Researcher: Which surface does this antibody Fv cover on its target, a RusA family crossover junction endodeoxyribonuclease from Clostridia?

The target is: MAKFKPSEPYKSGVRLITKWCFPRGKHQDGEYRTTKPDTDNLQKMLKDCMTALGFWSDDAFVASEICEKFWAEVSGIYIKVEML

The starting design is: VH: QVQLQQSDAELVKPGASVKISCKASGYIFTHFEIHWAKQKPEQGLEWIGYIWPKYGITKYNEKFKGKATLTADKSSSTAYMQLNSLTSEDSAVYFCKRFASAHWGQGTTLTVSS VL: DIQMTQSPASLSVSVGETVTITCRASENIYNGLAWYQQKQGKSPQLLVYAASRLFDGVPSRFSGSGSGTQYSLKINSLQSEDFGSYYCQHYYFDTYTFGGGTRLEIK

Structure prediction before any mutation:
């Protein structure tokens, strides 16, 4: 996580793009997960972590978010930061 | 069941362009990026780029900028890769792969020959 | 860019032997690494993801390990169907890099 941060905090607005992929069990691969955890809780936790790591001085710079939850064959948290 | 069906092998002349297709089924096409990789004969895999069909967001390996153009048609659940200004260095097998999946296309062989 | 250095490039071994293939990343990749097997003329098949998670249906003789910049794929008691090529790939944080591959051949 830390090495993917910019050398200086972002100084302008950013778009944070996340895909939260959970082990699918019996669910169809790629199906939206519509059960807990809530997307706002996941994003708050992530942005708090990224702020503490120095991606930005205040998460207010995150002007745009795309957050999706999925059941997937290959689970994980997939993150992209775009400058606006 | 996730499946990625690629278009048939192509034999083309230097300087031409080619468009390789990757038709997806078994999941909602717009949910995940489609990645593309190149493999020259008897050589390793090289990542080209991806397209996220829902938003049209693309990313390219710098090496392939200007060479490859990635597009998607949501209505047909098909991703495309166009390769321009072909040379013998472009002769390879090209694979598509869905993000967050074990599933790859079967590969499309491109032969660029004078 | 993250560079992935895979070794050995080729290996000649007998059925029943134990094999270890390594990938070294130029930077910490936080276990964002997958291992693929590829038979000649076929597409790659996923063995391991997240450095150590065995994909469903993959035989337990395969295992992945490592952290930081150093990762390994181990094959215990090699079977005849395990010969082919092996690749690691880094895939987290919107970056994607394959290792150079390892050709595993029958001795």
């Amino acid at each position: 996580m830390a090495k993917f941060k910019p050398s200086e905090p972002y100084k302008s607005g950013v778009r944070l793009i996340t895909k939260w992929c959970f082990p699918r069990g019996k669910h169809q691969d790629g199906e939206y997960r519509t059960t807990k955890p809530d997307t706002d809780n996941l994003q708050k936790m992530l942005k708090d972590c990224m702020t503490a790591l120095g991606f930005w001085s205040d998460d207010a710079f995150v002007a745009s978010e795309i957050c999706e939850k999925f059941w997937a064959e290959v689970s994980g948290i997939y993150i992209k930061v775009e400058m606006l | 069941q996730v499946q990625l069906q690629q278009s048939d092998a192509e034999l083309v002349k230097p300087g031409a362009s080619v468009k390789i297709s990757c038709k997806a089924s078994g999941y909602i096409f717009t949910h995940f990026e489609i990645h593309w990789a190149k493999q020259k004969p008897e050589q390793g895999l090289e990542w080209i780029g991806y397209i996220w069909p829902k938003y049209g967001i693309t990313k390219y390996n710098e090496k392939f900028k200007g060479k490859a153009t990635l597009t998607a048609d949501k209505s047909s659940s098909t991703a495309y890769m166009q390769l321009n200004s072909l040379t013998s260095e472009d002769s390879a097998v090209y694979f598509c792969k869905r993000f967050a999946s074990a599933h790859w296309g079967q590969g499309t062989t491109l032969t660029v020959s004078s | 860019d993250i560079q992935m250095t895979q070794s050995p490039a080729s290996l000649s071994v007998s059925v029943g032997e134990t094999v270890t293939i390594t990938c070294r990343a130029s930077e910490n990749i936080y276990n964002g690494l997958a291992w693929y097997q590829q038979k000649q003329g076929k597409s790659p098949q996923l063995l391991v993801y997240a450095a150590s998670r065995l994909f469903d249906g993959v035989p337990s003789r395969f295992s992945g390990s490592g952290s930081g910049t150093q990762y390994s794929l181990k094959i215990n008691s090699l079977q005849s169907e395990d010969f082919g090529s092996y690749y690691c790939q880094h895939y987290y944080f919107d970056t994607y890099t394959f290792g150079g591959g390892t050709r595993l051949e029958i001795k």

Modeller: Mostly a set of strands and their neighbouring loops. There, hydrophobic residues such as Phe70, Tyr78 and Ile79 mix with charged ones such as Lys19, Asp29, Glu73 and Lys80. Numbering is sequential along each chain, with antibody residues marked VH or VL. All structures and outcomes here are model predictions, untested by experiment.

Researcher: I'm worried VL phenylalanine 93 to methionine might wreck binding. Should I be?

Modeller: No, predicted binding stays about the same. In CDR-L3, the ring rests against target Met1, Phe4 and Ile79, while methionine only grazes target Phe55, Ile79 and Val81. The ring seems dispensable, but the starting design remains the current lead.

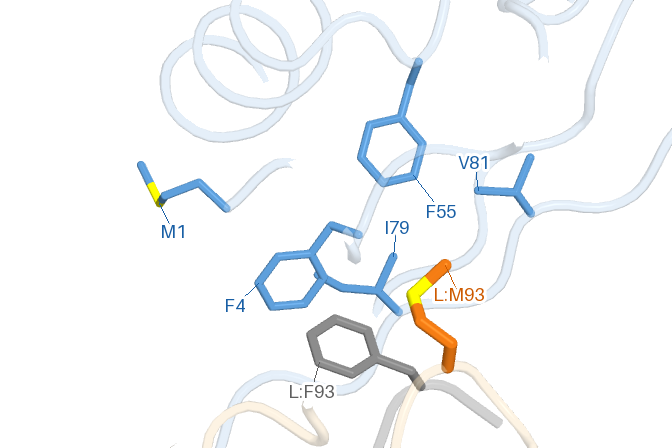
VL phenylalanine 93 to methionine near target Met1, Phe4, Phe55, Ile79 and Val81, with the old side chain gray, the new one orange and the target blue. Throughout, dashed lines are the polar contacts of just the one model drawn; the text goes by what most predictions agree on, which may be fewer bonds.

Researcher: Does VL phenylalanine 93 to leucine hold the target more tightly?

Modeller: In the prediction, yes, and it becomes the current lead. Leucine nestles against target Phe55 and Ile79, perhaps fitting this hydrophobic patch better than a ring or a flexible methionine. Elsewhere, VH His31 gains a backbone hydrogen bond to target Lys19, and VH Glu33 a salt bridge to target Lys80.

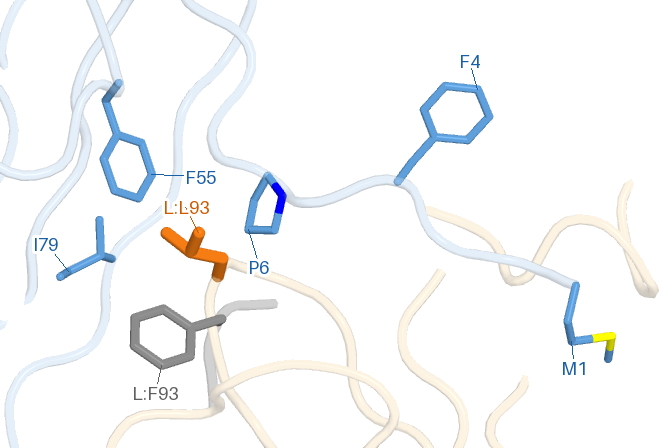
VL phenylalanine 93 to leucine near target Phe4, Phe55 and Ile79.

Researcher: If the current lead acquires VH phenylalanine 32 to valine and VH serine 101 to threonine, which way does binding move?

Modeller: Downward, by the prediction, so neither stays. The CDR-H1 ring lies against target Lys19, Cys21, Gly30 and Phe70, whereas valine just skims Gly30. In CDR-H3, both serine and threonine make only glancing contact. Lost packing may be the cause, but this round cannot separate the swaps.

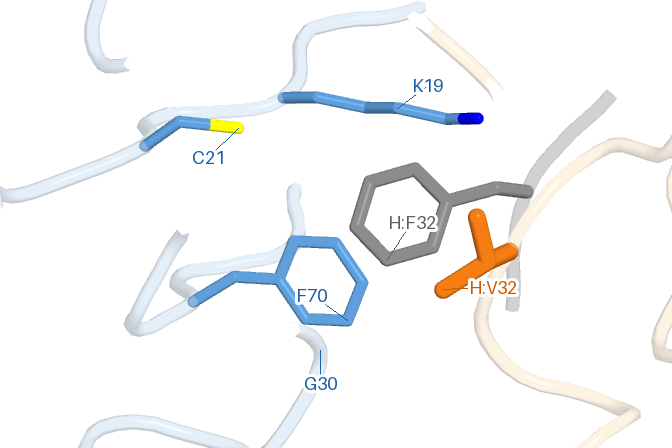
VH phenylalanine 32 to valine near target Lys19, Cys21, Gly30 and Phe70.

Researcher: What's your verdict on VH phenylalanine 32 to leucine with VH serine 101 to aspartate: help, hindrance or neither?

Modeller: A predicted hindrance, so the current lead stands. Of the ring's partners, leucine keeps only target Gly30. Aspartate settles against target Val74, but brings negative charge near target Asp29 and Glu73. Either reduced packing or repulsion could be responsible.

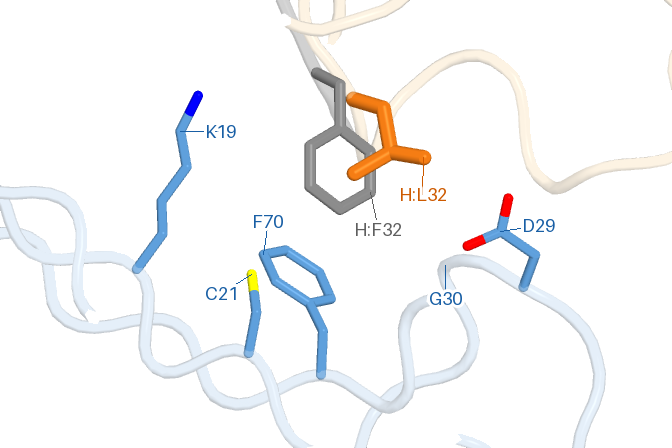
VH phenylalanine 32 to leucine near target Lys19, Cys21, Gly30 and Phe70.

Researcher: Is binding stronger or weaker with VH tyrosine 50 to isoleucine plus VL tyrosine 49 to methionine?

Modeller: Much weaker, as modelled, and both are dropped. VH Tyr50 in CDR-H2 hydrogen-bonds to target Lys80, and the framework residue VL Tyr49 leans on target Val74. Isoleucine cannot make that bond, and methionine lacks the flat ring. The variant has no reliable placement on the target, so its contacts cannot tell us which swap matters.

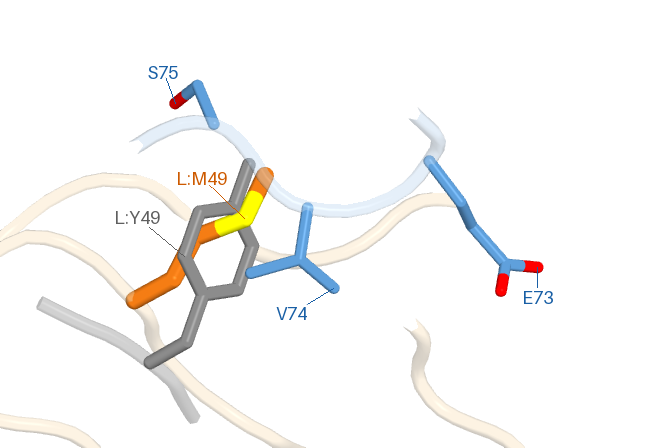
VL tyrosine 49 to methionine near target Glu73, Val74 and Ser75.

Researcher: Would binding suffer with VH phenylalanine 99 to leucine?

Modeller: No, it is predicted to improve, and the swap joins the current lead. Both side chains meet target Tyr78 from CDR-H3. Next door, VH Ala100 gains a backbone hydrogen bond with target Val74, although VH Tyr50 loses its bond to target Lys80. The smaller side chain may let the loop settle closer.

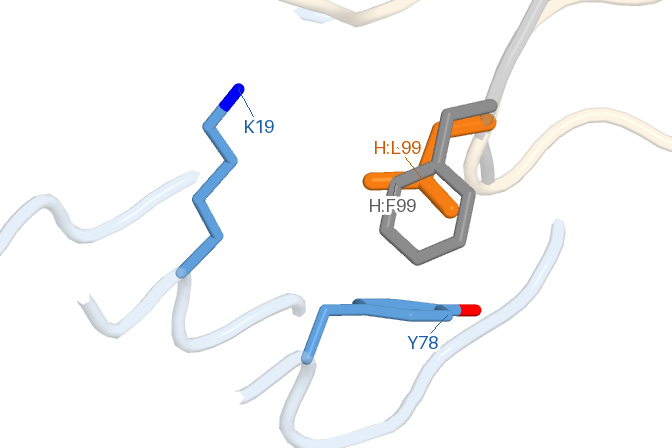
VH phenylalanine 99 to leucine near target Lys19 and Tyr78.

Researcher: Should I worry about VH arginine 98 to lysine together with VH alanine 100 to isoleucine?

Modeller: Yes, predicted binding falls sharply, so both are discarded. Lysine preserves the salt bridge to target Asp29. Isoleucine, however, loses alanine's backbone bond to target Val74 and hardly reaches Tyr78, while VH Phe32 leaves target Cys21 and Phe70. Crowding in CDR-H3 is plausible, though neither swap appears alone.

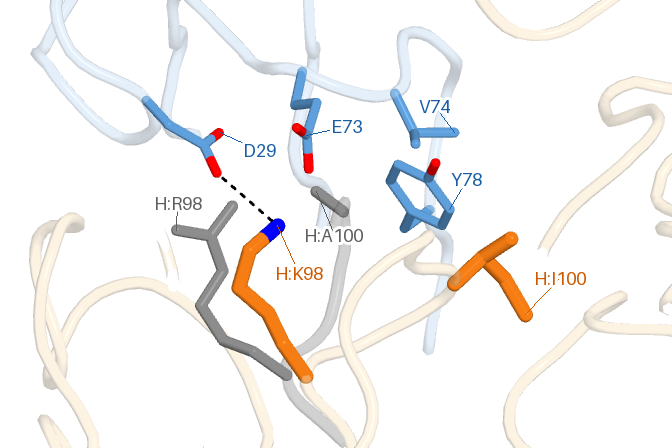
VH arginine 98 to lysine and VH alanine 100 to isoleucine near target Asp29, Val74 and Tyr78, with the old binder laid onto the new pose.

Researcher: Does the grip tighten with VL tyrosine 91 to aspartate and VL tyrosine 92 to leucine?

Modeller: The model says yes, and both enter the current lead. VL Tyr91 has no stable contact, and aspartate merely brushes target Tyr78. VL Tyr92 touches target Phe4, whereas leucine lies against target Ile79 and hydrogen-bonds with it, backbone to backbone. That attachment to a strand could explain the gain, but the credit belongs to the pair.

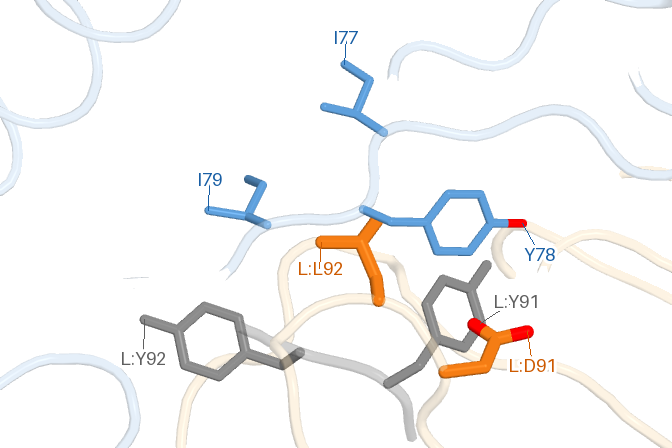
VL tyrosine 91 to aspartate and VL tyrosine 92 to leucine near target Ile77, Tyr78 and Ile79, with the old binder laid onto the new pose.

Researcher: Where does binding go with VH phenylalanine 32 to leucine alone?

Modeller: Probably nowhere; the prediction is about flat, and the current lead keeps phenylalanine. Leucine retains only target Phe70, but VH Trp52 picks up target Ile66 and Glu68, perhaps compensating. This casts suspicion on VH Asp101 in the earlier pairing, though the surrounding design has since changed.

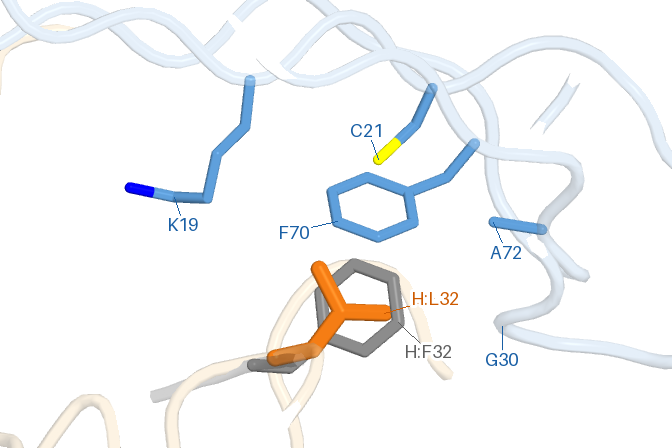
VH phenylalanine 32 to leucine near target Lys19, Cys21, Gly30 and Phe70.

Researcher: Is VL phenylalanine 55 to valine a help, a hindrance or neither?

Modeller: A hindrance in the model, so it is left out. This CDR-L2 ring rests on target Glu73, and valine makes no lasting contact. It is probably too short to reach that loop.

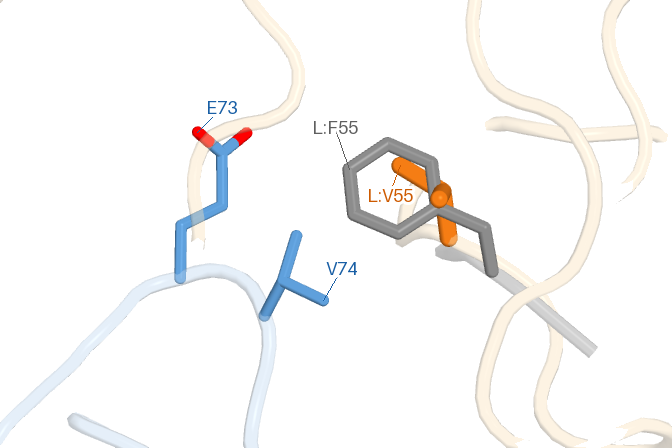
VL phenylalanine 55 to valine near target Glu73 and Val74.

Researcher: Pick the word for VH glutamate 33 to aspartate: stronger or weaker?

Modeller: Stronger, as predicted, making it the current lead. From CDR-H1, glutamate forms salt bridges with target Lys19 and Lys80, and aspartate keeps only the first. Meanwhile, VH Trp52 gains packing against target Ile66 and Glu68, and VH Lys54 against Glu68. The shorter acid may let CDR-H2 sit more snugly.

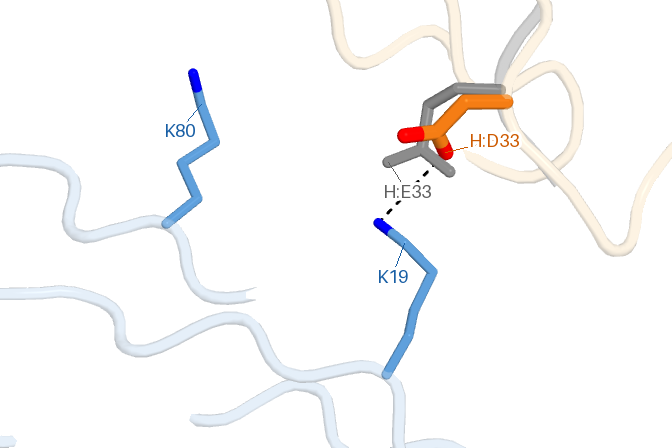
VH glutamate 33 to aspartate near target Lys19 and Lys80.

Researcher: Would VL leucine 92 to phenylalanine cost any binding?

Modeller: Yes, predicted binding suffers, so leucine stays. The ring reaches target Phe55 but gives up both the packing and the backbone bond at target Ile79. CDR-H2 also loses the packing it has just gained. A restored salt bridge from VH Asp33 to target Lys80 apparently cannot compensate.

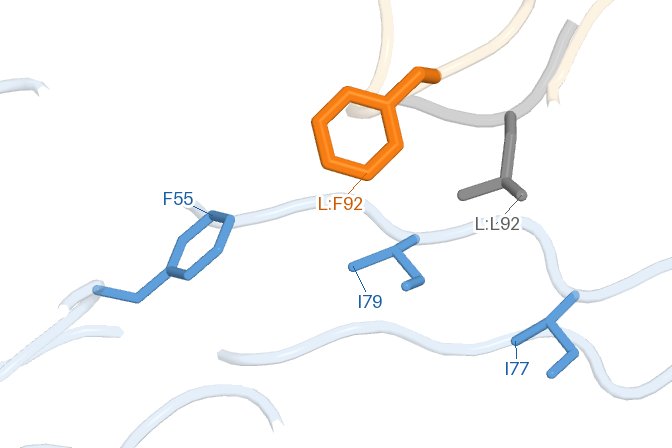
VL leucine 92 to phenylalanine near target Phe55, Ile77 and Ile79.

Researcher: I'm uneasy about VH tyrosine 55 to phenylalanine with VL phenylalanine 55 to lysine. Should I be?

Modeller: Yes, binding is predicted to worsen, and neither is kept. Without its hydroxyl, the VH ring still meets target Ile66 but loses its hydrogen bond and packing with Glu68. The VL lysine trades packing on target Glu73 and Val74 for a salt bridge to Glu73, which may be worth little if exposed to water. Either swap could be at fault.

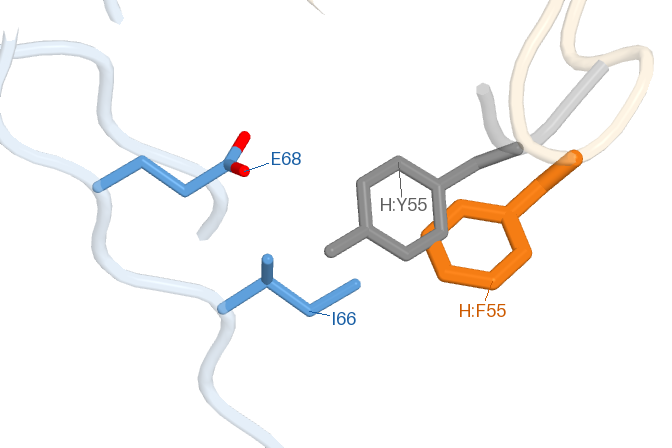
VH tyrosine 55 to phenylalanine near target Ile66 and Glu68.

Researcher: Do VL glutamate 27 to serine and VL tyrosine 30 to glycine give a firmer hold?

Modeller: Seemingly not; the modelled grip loosens greatly, and the current lead stands. Glutamate lies along target Lys3 and Phe4 and hydrogen-bonds to the backbone of Phe4 and Lys5, while serine only touches Phe4. Glycine loses tyrosine's contact with target Leu53. Together they appear to strip CDR-L1 of most of its hold.

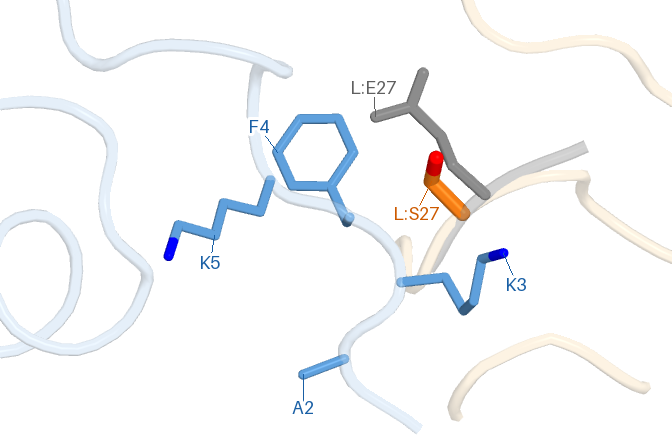
VL glutamate 27 to serine near target Lys3, Phe4 and Lys5.

Researcher: Which direction does binding take with VL leucine 92 to tyrosine?

Modeller: Steeply downward in the prediction, so leucine remains. Tyrosine scarcely meets target Phe55, and the Ile79 contacts and some CDR-H2 packing vanish, as with phenylalanine. Aromatic bulk seems to obstruct the backbone pairing. The contacts don't show why tyrosine fares worse than phenylalanine.

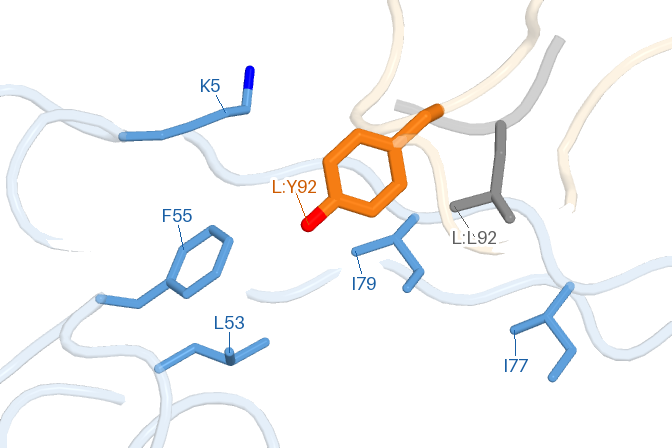
VL leucine 92 to tyrosine near target Leu53, Phe55 and Ile79.

Researcher: And your verdict on VH serine 101 to glutamine with VL aspartate 94 to glutamate?

Modeller: A major predicted hindrance, so neither is adopted. Serine now hydrogen-bonds to target Glu73, whereas glutamine finds no steady partner. In CDR-L3, aspartate touches target Phe4, bonds to the Ile79 backbone and forms a salt bridge with Lys80. Glutamate only skims target Tyr10 and Val81, and the whole antibody shifts. Extra length at either site may spoil the fit.

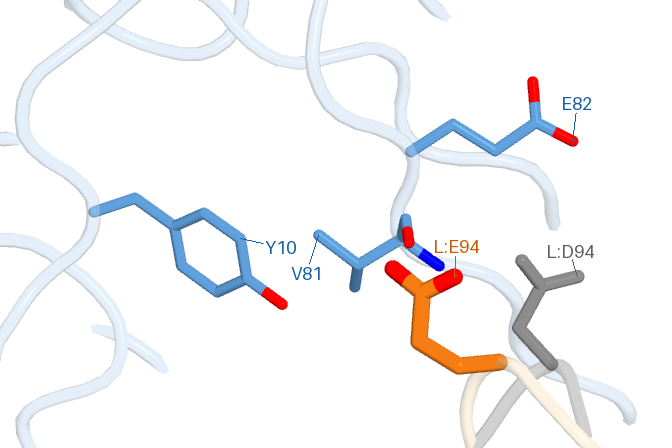
VL aspartate 94 to glutamate near target Tyr10, Val81 and Glu82, with the old binder laid onto the new pose.

Researcher: Which design comes out best overall?

Modeller: The one carrying VH Asp33 and Leu99 with VL Asp91, Leu92 and Leu93. It is predicted to bind far better than the start, with a confidently modelled interface.

Its sequence is: VH: QVQLQQSDAELVKPGASVKISCKASGYIFTHFDIHWAKQKPEQGLEWIGYIWPKYGITKYNEKFKGKATLTADKSSSTAYMQLNSLTSEDSAVYFCKRLASAHWGQGTTLTVSS VL: DIQMTQSPASLSVSVGETVTITCRASENIYNGLAWYQQKQGKSPQLLVYAASRLFDGVPSRFSGSGSGTQYSLKINSLQSEDFGSYYCQHDLLDTYTFGGGTRLEIK

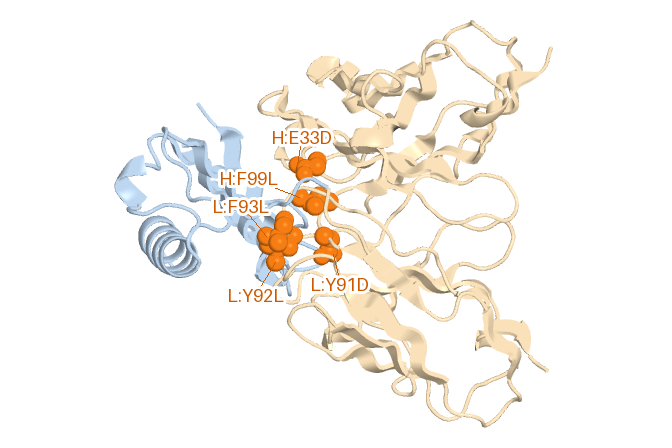
The final complex, with the target pale blue, the binder pale orange and side chains that differ from the start as orange spheres.

Researcher: So what does this target want from a binder?

Modeller: The predictions favor leucine over aromatic rings at VH 99, VL 92 and VL 93, around target Tyr78, Ile79 and Phe4. They favor backbone hydrogen bonds to target Ile79 and Val74, and a short acid at VH 33 facing target Lys19. VL 55 does best with its ring against target Glu73 and Val74, while VH 32 tolerates leucine.

On the less direct evidence of paired swaps, they favor keeping VL Asp94 and VH Arg98 for their salt bridges, VH Tyr55 beside target Glu68, and VL Glu27 and Tyr30 in CDR-L1, along with VH Tyr50 and VL Tyr49. Avoid aromatics at VL 92, be wary of enlarging VH Ala100 or Ser101, and don't assume an extra salt bridge repays lost packing.